Substitutions in a helical minibinder against ParE toxin

Target, ParE toxin from Isosphaeraceae: MIGRYRLLPAADRDLDEQAGYLADNASLETALRYYDNAAASFATIAGMPGMGEHWESADLRLAGLRVWRIEGFEKHLIFYRHGDDGIDIVRVLHGARDIPSILESAAEE

Starting binder, 75 residues: DLEIALEKKIRKLQRLFARAIWRLHRIAEEAEREGDEELAAEARRTHEELAPYARRVIASLLRLADILRERRRRR

This is the structural model for those sequences.
């Protein structure tokens, strides 16, 4: 199986928000590097899905969630889990945010 | 102030260019995954045209902003 990933809508919006912030506050080049390094990280974890740390939560709706850091942007965390055909990228969040609250709110829907 | 107004527009353009370049990459990857080689090739070609153009435009605007800033400081 070739290591596949699917970028879920919330994660896609997360990437746009983070890259937009970098374009606003740093440069076009920084924003492009962020996207490039995020995509490279997605490919890496798709090839070795078990490398990410488990995200421990009492919320059963978050079961199976794993965390990986974006190379070159180590404060940015990729949240993913196994999907039907590879991995699903669930969210991409900055580590300074209240991540447990964000993830638990999204699980409630 | 012309320099401040230009810098505001530069930031907007950087965001728009970055998002467009990323969307073209995503279109190409999705097309490849689905076996649509024609769409993938078109998206890749467009990406290859847009990315260097965007870099050139932003660099030119930043240089102009620097010149405006220098001239304000000399007055």
């Amino acid at each position: 199986m070739i290591g596949r990933y699917r970028l879920l809508p919330a994660a896609d919006r997360d990437l746009d928000e983070q890259a937009g912030y970098l374009a606003d506050n740093a440069s076009l080049e920084t924003a492009l590097r962020y996207y490039d390094n995020a995509a490279a990280s997605f490919a890496t974890i798709a090839g070795m899905p078990g490398m990410g740390e488990h995200w421990e939560s009492a919320d059963l709706r978050l079961a199976g969630l794993r965390v990986w850091r974006i190379e070159g942007f180590e404060k940015h965390l990729i949240f993913y889990r196994h999907g039907d055909d590879g991995i699903d990228i669930v969210r991409v969040l900055h580590g300074a945010r209240d991540i447990p609250s964000i993830l638990e709110s999204a699980a409630e829907e | 102030d012309l320099e401040i107004a230009l810098e505001k527009k530069i930031r907007k353009l950087q965001r728009l260019f970055a998002r467009a370049i990323w969307r073209l990459h995503r279109i190409a990857e999705e097309a490849e995954r689905e076996g649509d080689e024609e769409l993938a090739a078109e998206a890749r070609r467009t990406h290859e045209e847009l990315a260097p153009y965007a870099r050139r435009v932003i660099a030119s605007l930043l240089r102009l902003a620097d010149i405006l800033r220098e001239r304000r400081r000399r007055r």

The target site ran from strand residues Arg4, Tyr5 and Leu7, past acidic Asp12, Asp16 and Asp24, to a largely nonpolar helical surface around Leu28, Leu32 and Tyr35. Residues below are the binder's unless marked as the target's.

All structures and outcomes came from computational prediction, not measurement. Each variant was compared with the working design, the best so far, and its substitutions were kept only if it did better.

1. With glutamine in place of Arg19 and Arg75, valine in place of Glu29 and aspartate in place of Arg33, predicted binding improved. Gln19 hydrogen-bonded to the backbone of target Asp16, and Asp33 removed a positive charge beside target Arg4, plausibly easing repulsion. Val29 gave up a hydrogen bond to target Tyr5, and position 75 stayed clear of the target. All four were carried forward.

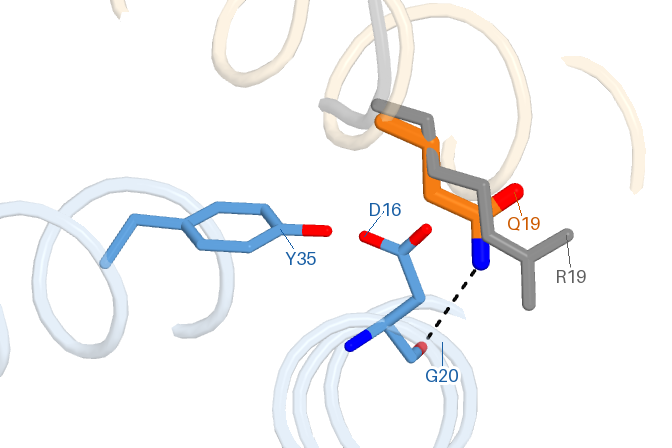
Glutamine in place of Arg19 near target Asp16, Gly20 and Tyr35, with the old side chain gray, the new orange and target residues blue. Throughout, dashed lines are the polar contacts of just the one model drawn; the discussion ignores those that don't recur across predictions.

2. Valine in place of Ile58 and glutamate in place of Arg72 had a neutral influence on predicted binding. The smaller valine still reached target Leu28, and position 72 made no lasting contact.

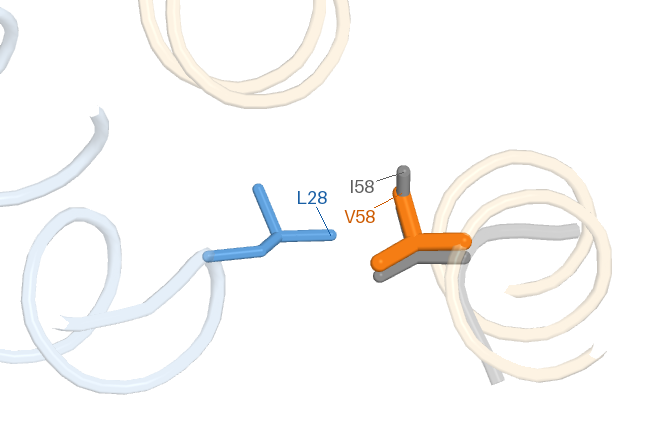
Valine in place of Ile58, beside target Leu28.

3. Bottom line on lysine in place of Arg11 and Arg26, aspartate in place of Gln14 and histidine in place of Arg15: much poorer predicted binding. No reliable complex emerged. Arg15 had formed a salt bridge with target Asp24, which shorter, mostly neutral histidine would struggle to keep, though any of the four could have contributed.

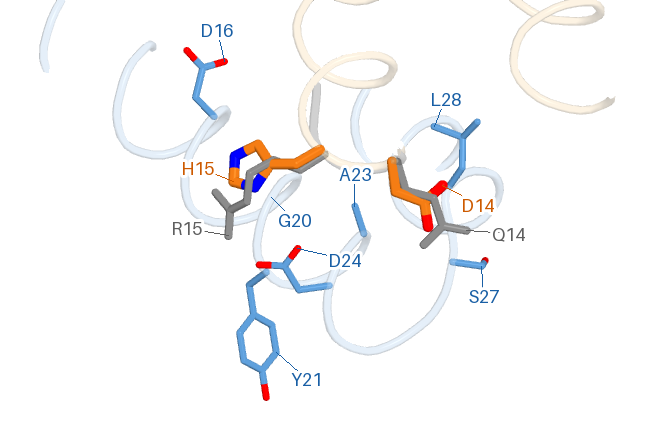
Histidine in place of Arg15 and aspartate in place of Gln14, near target Gly20, Ala23, Asp24 and Leu28.

4. Predicted binding for the variant with phenylalanine in place of Arg15, glutamate in place of His25 and Ala59, and aspartate in place of Glu37 seemed far weaker. The binder's placement was again uncertain. Of the replaced residues only Arg15 had made substantial contacts, so its salt bridge was one suspect; added negative charge against an acidic site was another.

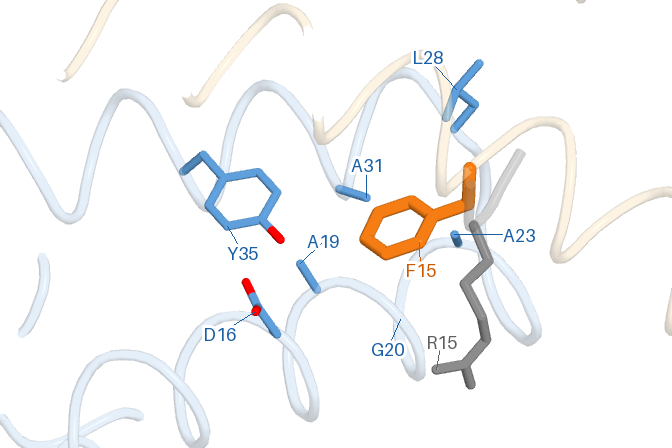
Phenylalanine in place of Arg15, near target Asp16, Ala19, Gly20 and Ala23.

5. When valine went in place of Ile21 and methionine in place of Arg26, predicted binding declined sharply. The originals had rested against target Leu32 and Leu7, respectively. Both replacements looked reasonable for leucine neighbors, and without a trustworthy modelled complex the drop went unexplained.

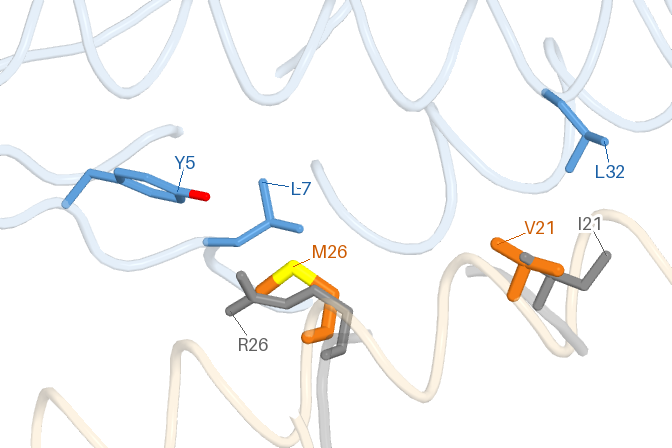
Methionine in place of Arg26 and valine in place of Ile21, with target Tyr5, Leu7 and Leu32.

6. Asparagine in place of Gln14, tryptophan in place of Phe17, glutamate in place of Arg55 and valine in place of Ile58 strongly disfavored binding in the model. Asn14 kept the hydrogen bond to target Ala23's backbone, and Trp17 leaned on target Leu28. The charge reversal at 55 broke a salt bridge with target Glu29, a likelier cause than Val58, tolerated earlier.

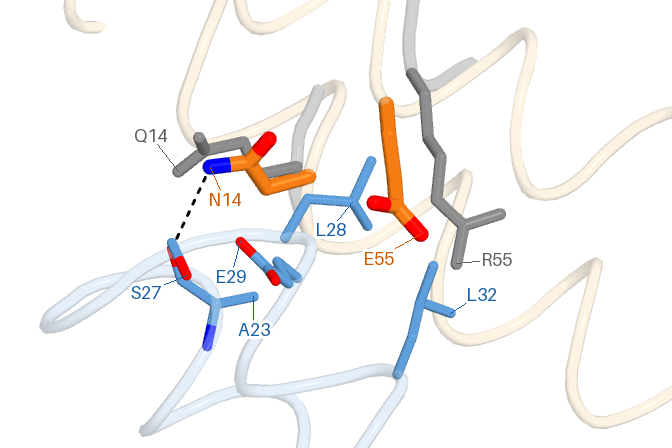
Asparagine in place of Gln14 and glutamate in place of Arg55, near target Ala23, Leu28 and Glu29.

7. Bottom line on arginine in place of Gln14 and His47, tyrosine in place of Trp22 and asparagine in place of Arg23: far poorer predicted binding. Tyr22 lost the indole's hydrogen bond to target Asp12 and its reach to target Ala39. Neutral Asn23 gave up salt bridges to target Asp12 and Asp16. New ones, from Arg47 to target Asp36 and Arg26 to target Asp12, apparently could not compensate.

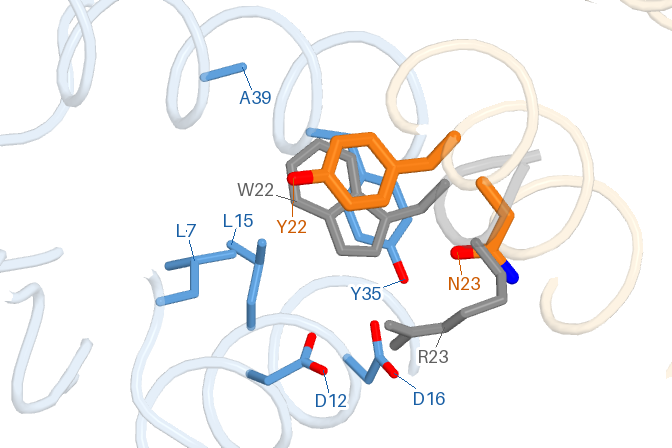
Tyrosine in place of Trp22 and asparagine in place of Arg23, near target Asp12, Leu15, Asp16 and Tyr35.

8. With lysine in place of Arg11 and Trp22, tryptophan in place of Asp33 and phenylalanine in place of Ile58, computed binding seemed much weaker. Lys22 paired with target Asp12 and Asp16 but left target Leu15 and Ala39, suggesting that charge was a poor trade for a broad ring. Lys11 only grazed target Asp24, while Trp33 settled against target Arg4 and Tyr5.

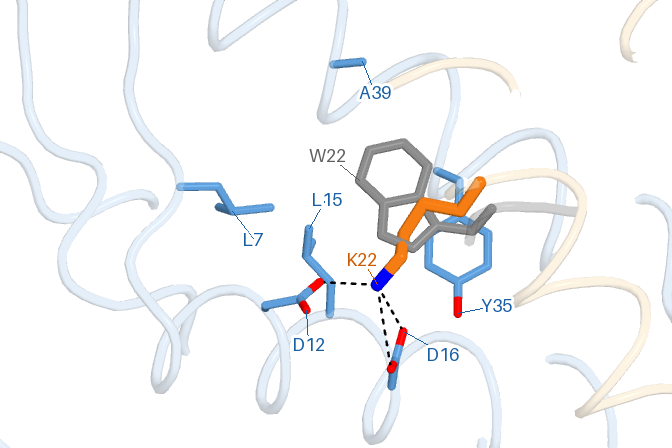
Lysine in place of Trp22, near target Asp12, Leu15, Asp16 and Tyr35.

9. When asparagine went in place of Gln14, tyrosine in place of Gln19 and Ile21, and valine in place of Arg26, predicted binding declined. Tyr21 added contacts with target Tyr35 and Asp36. However, Tyr19 lost the hydrogen bond to target Asp16's backbone, Asn14 left target Ser27, and Val26 fell short of target Leu7. Those losses may have outweighed the gains.

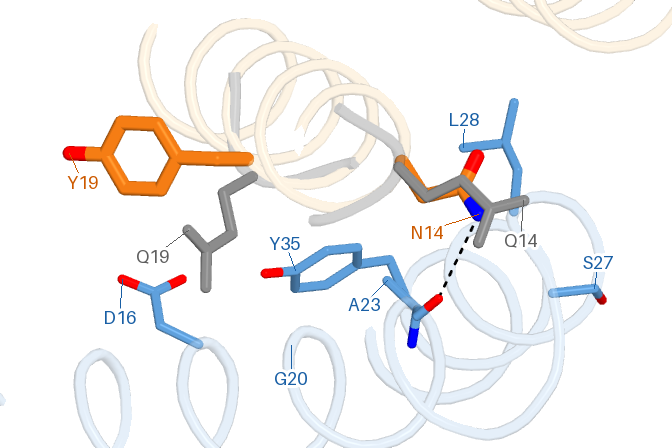
Asparagine in place of Gln14 and tyrosine in place of Gln19, near target Asp16, Ala23 and Ser27.

10. Proline in place of Arg26 and leucine in place of Ala54 heavily disfavored predicted binding. Pro26 lost target Leu7, and Leu54 still only brushed target Leu28. Proline lacks the backbone hydrogen that a helix needs, so it may have distorted the first helix, where Trp22 slipped off target Ala39.

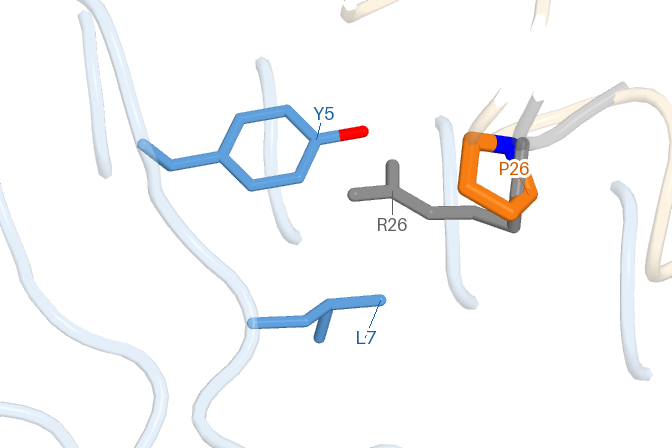
Proline in place of Arg26, near target Tyr5 and Leu7.

11. Bottom line on leucine in place of Ala18, threonine in place of Ala51, and valine in place of Ile58 and Leu64: improved predicted binding. Alanine at 18 had scarcely reached target Leu28, Ala31, Leu32 and Tyr35; leucine nestled against all four, probably filling a hydrophobic gap. Thr51 met target Leu32, and Trp22 added target Leu7 and Phe42, although Gln14 lost its hydrogen bond. All four substitutions joined the working design.

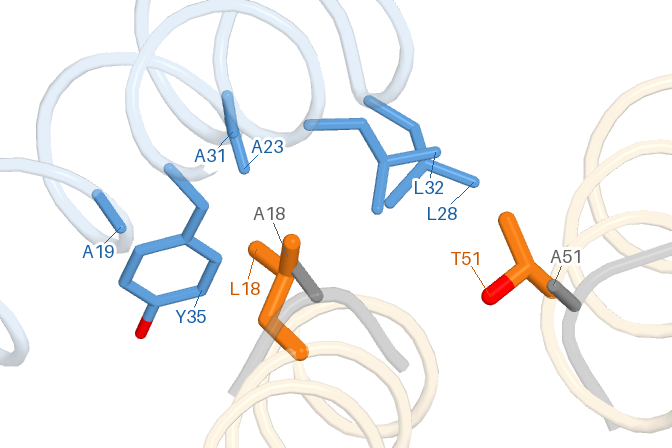
Leucine in place of Ala18 and threonine in place of Ala51, with target Leu28, Ala31, Leu32 and Tyr35.

12. Modelled binding seemed far weaker with lysine in place of Arg11, valine in place of Ile21, alanine in place of Asp33 and tyrosine in place of Arg55. Val21 still touched target Leu32, but Ala33 left target Arg4, and Tyr55 lay against target Glu29 without a salt bridge. Losing complementary charge at both ends of the site was a plausible cause.

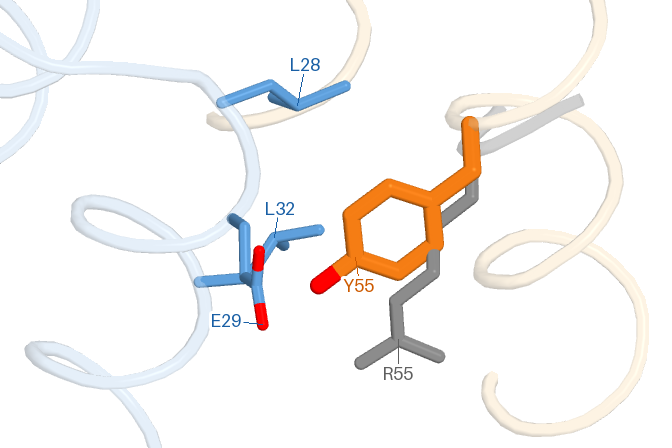
Tyrosine in place of Arg55, beside target Leu28, Glu29 and Leu32.

13. When isoleucine went in place of Arg26 and alanine in place of Pro52, predicted binding improved. Ile26 kept the contact with target Leu7 using a nonpolar side chain, while His25 took over hydrogen bonding to target Tyr5. Ala52 made no lasting contact but may have steadied the second helix. Both were kept, though their effects could not be separated.

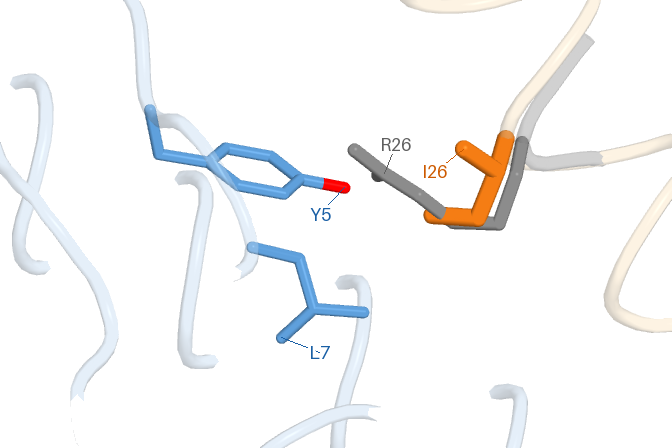
Isoleucine in place of Arg26, near target Tyr5 and Leu7.

14. Serine in place of Leu18 and lysine in place of Arg55 strongly disfavored computed binding. Small, polar Ser18 retained only target Tyr35, presumably reopening the hydrophobic gap. Lys55, although positive, lost both the salt bridge to target Glu29 and the contact with target Leu32.

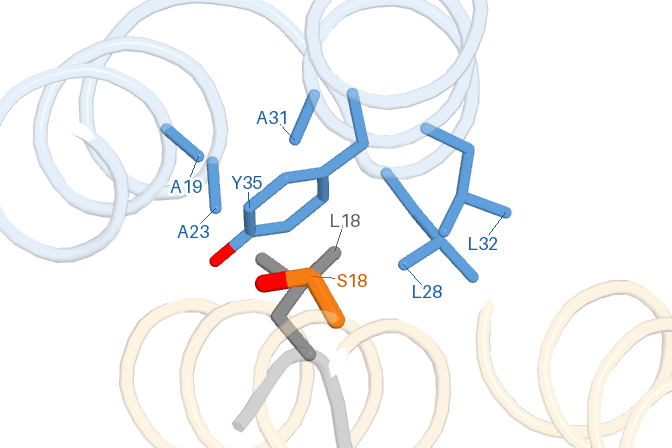
Serine in place of Leu18, with target Ala19, Leu28, Ala31, Leu32 and Tyr35.

15. Bottom line on arginine in place of Leu18, threonine in place of Ile21, glutamate in place of Ile26 and glycine in place of Val58: much poorer predicted binding. The model found no convincing arrangement. All four originals had lain against target leucines, which charged, polar or absent side chains would be expected to cover poorly.

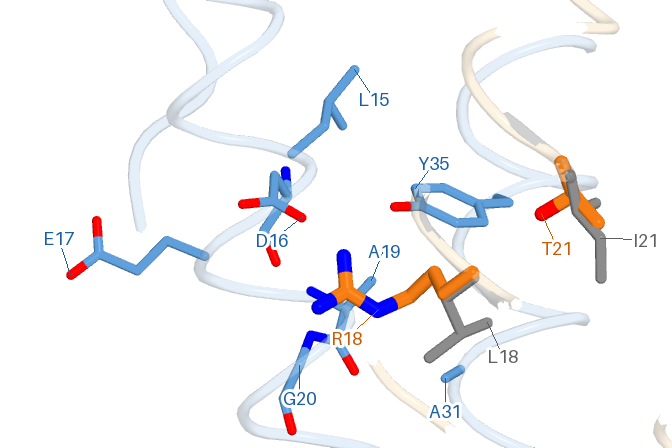
Arginine in place of Leu18 and threonine in place of Ile21, overlaid on the working design's pose near target Ala19, Ala31 and Tyr35.

16. With phenylalanine in place of Arg15, lysine in place of Trp22, aspartate in place of Arg23 and arginine in place of Asp33, predicted binding seemed weaker. Phe15 lost the salt bridge to target Asp24. Lys22 paired with target Asp12 and Asp16 but left target Leu7, Ala39 and Phe42. Asp23 faced target Asp12 and Arg33 faced target Arg4, both probably repulsive pairings.

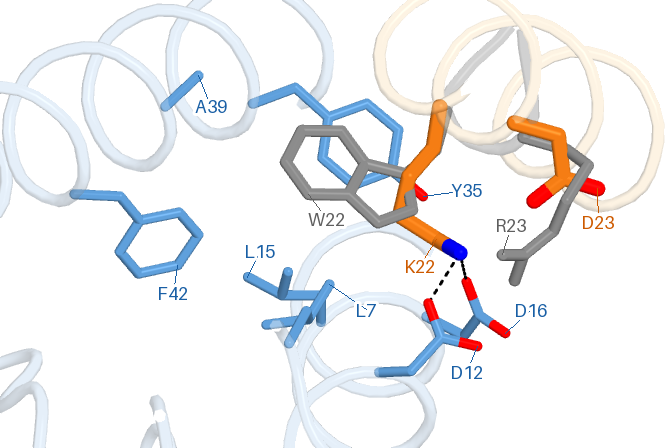
Lysine in place of Trp22 and aspartate in place of Arg23, near target Asp12, Asp16, Tyr35 and Phe42.

17. When phenylalanine went in place of Trp22 and alanine in place of Arg55, predicted binding fell steeply. Phe22 kept target Leu7, Leu15 and Tyr35, but the smaller ring missed target Ala39 and Phe42 and could not hydrogen-bond to target Asp12. Ala55 lost target Glu29 and Leu32. Either change could have driven the decline.

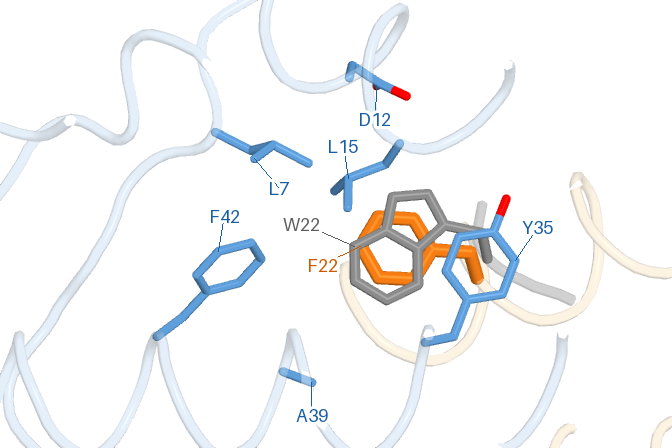
Phenylalanine in place of Trp22, with target Leu7, Asp12, Leu15, Tyr35, Ala39 and Phe42.

18. Asparagine in place of Asp33 and valine in place of Ala54 disfavored predicted binding. Asn33 kept the packing and backbone hydrogen bond with target Arg4, and Val54 gained contact with target Leu28, so contacts did not explain the result. Lost charge attraction or valine's weaker helix preference might have mattered.

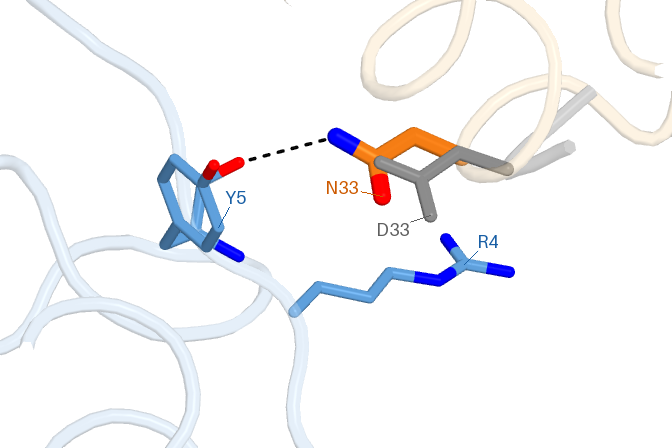
Asparagine in place of Asp33, beside target Arg4 and Tyr5.

The best design was variant 13, which included the substitutions from variants 1 and 11 and was predicted to bind far better than the start, with a confidently modelled interface.

Final sequence: DLEIALEKKIRKLQRLFLQAIWRLHIIAVEAEDEGDEELAAEARRTHEELTAYARRVVASLLRVADILRERRRRQ

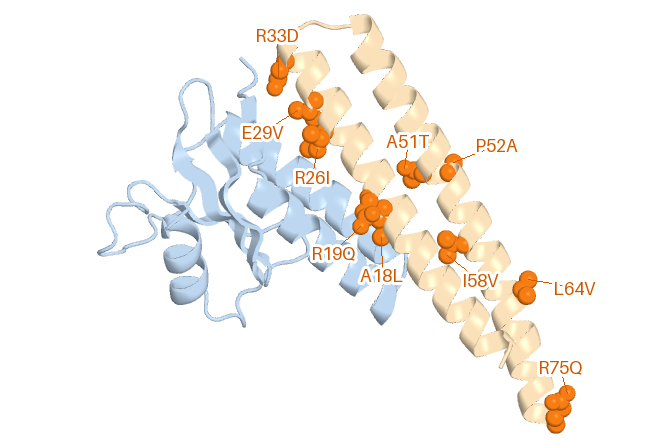
The final complex, with the target pale blue, the binder pale orange and side chains differing from the start as orange spheres.

Since substitutions always came in groups, preferences at single positions remained inferences. The predictions favored a nonpolar center: Leu18 against target Leu28, Ala31, Leu32 and Tyr35, and Trp22 spanning target Leu7, Leu15, Tyr35, Ala39 and Phe42 while hydrogen-bonding to target Asp12. Ile21 and Thr51 covered target Leu32, Ile26 covered target Leu7, and either valine or isoleucine at 58 suited target Leu28.

Around that center, they favored arginines at 15, 23 and 55, paired with target Asp24, Asp12 and Glu29, and aspartate at 33 beside target Arg4. Gln19 and His25 supplied hydrogen bonds to target Asp16 and Tyr5. The predictions argued against small or charged residues at 18, smaller rings or lysine at 22, replacing Arg55 even with lysine, proline within the helices, and like charges facing across the interface.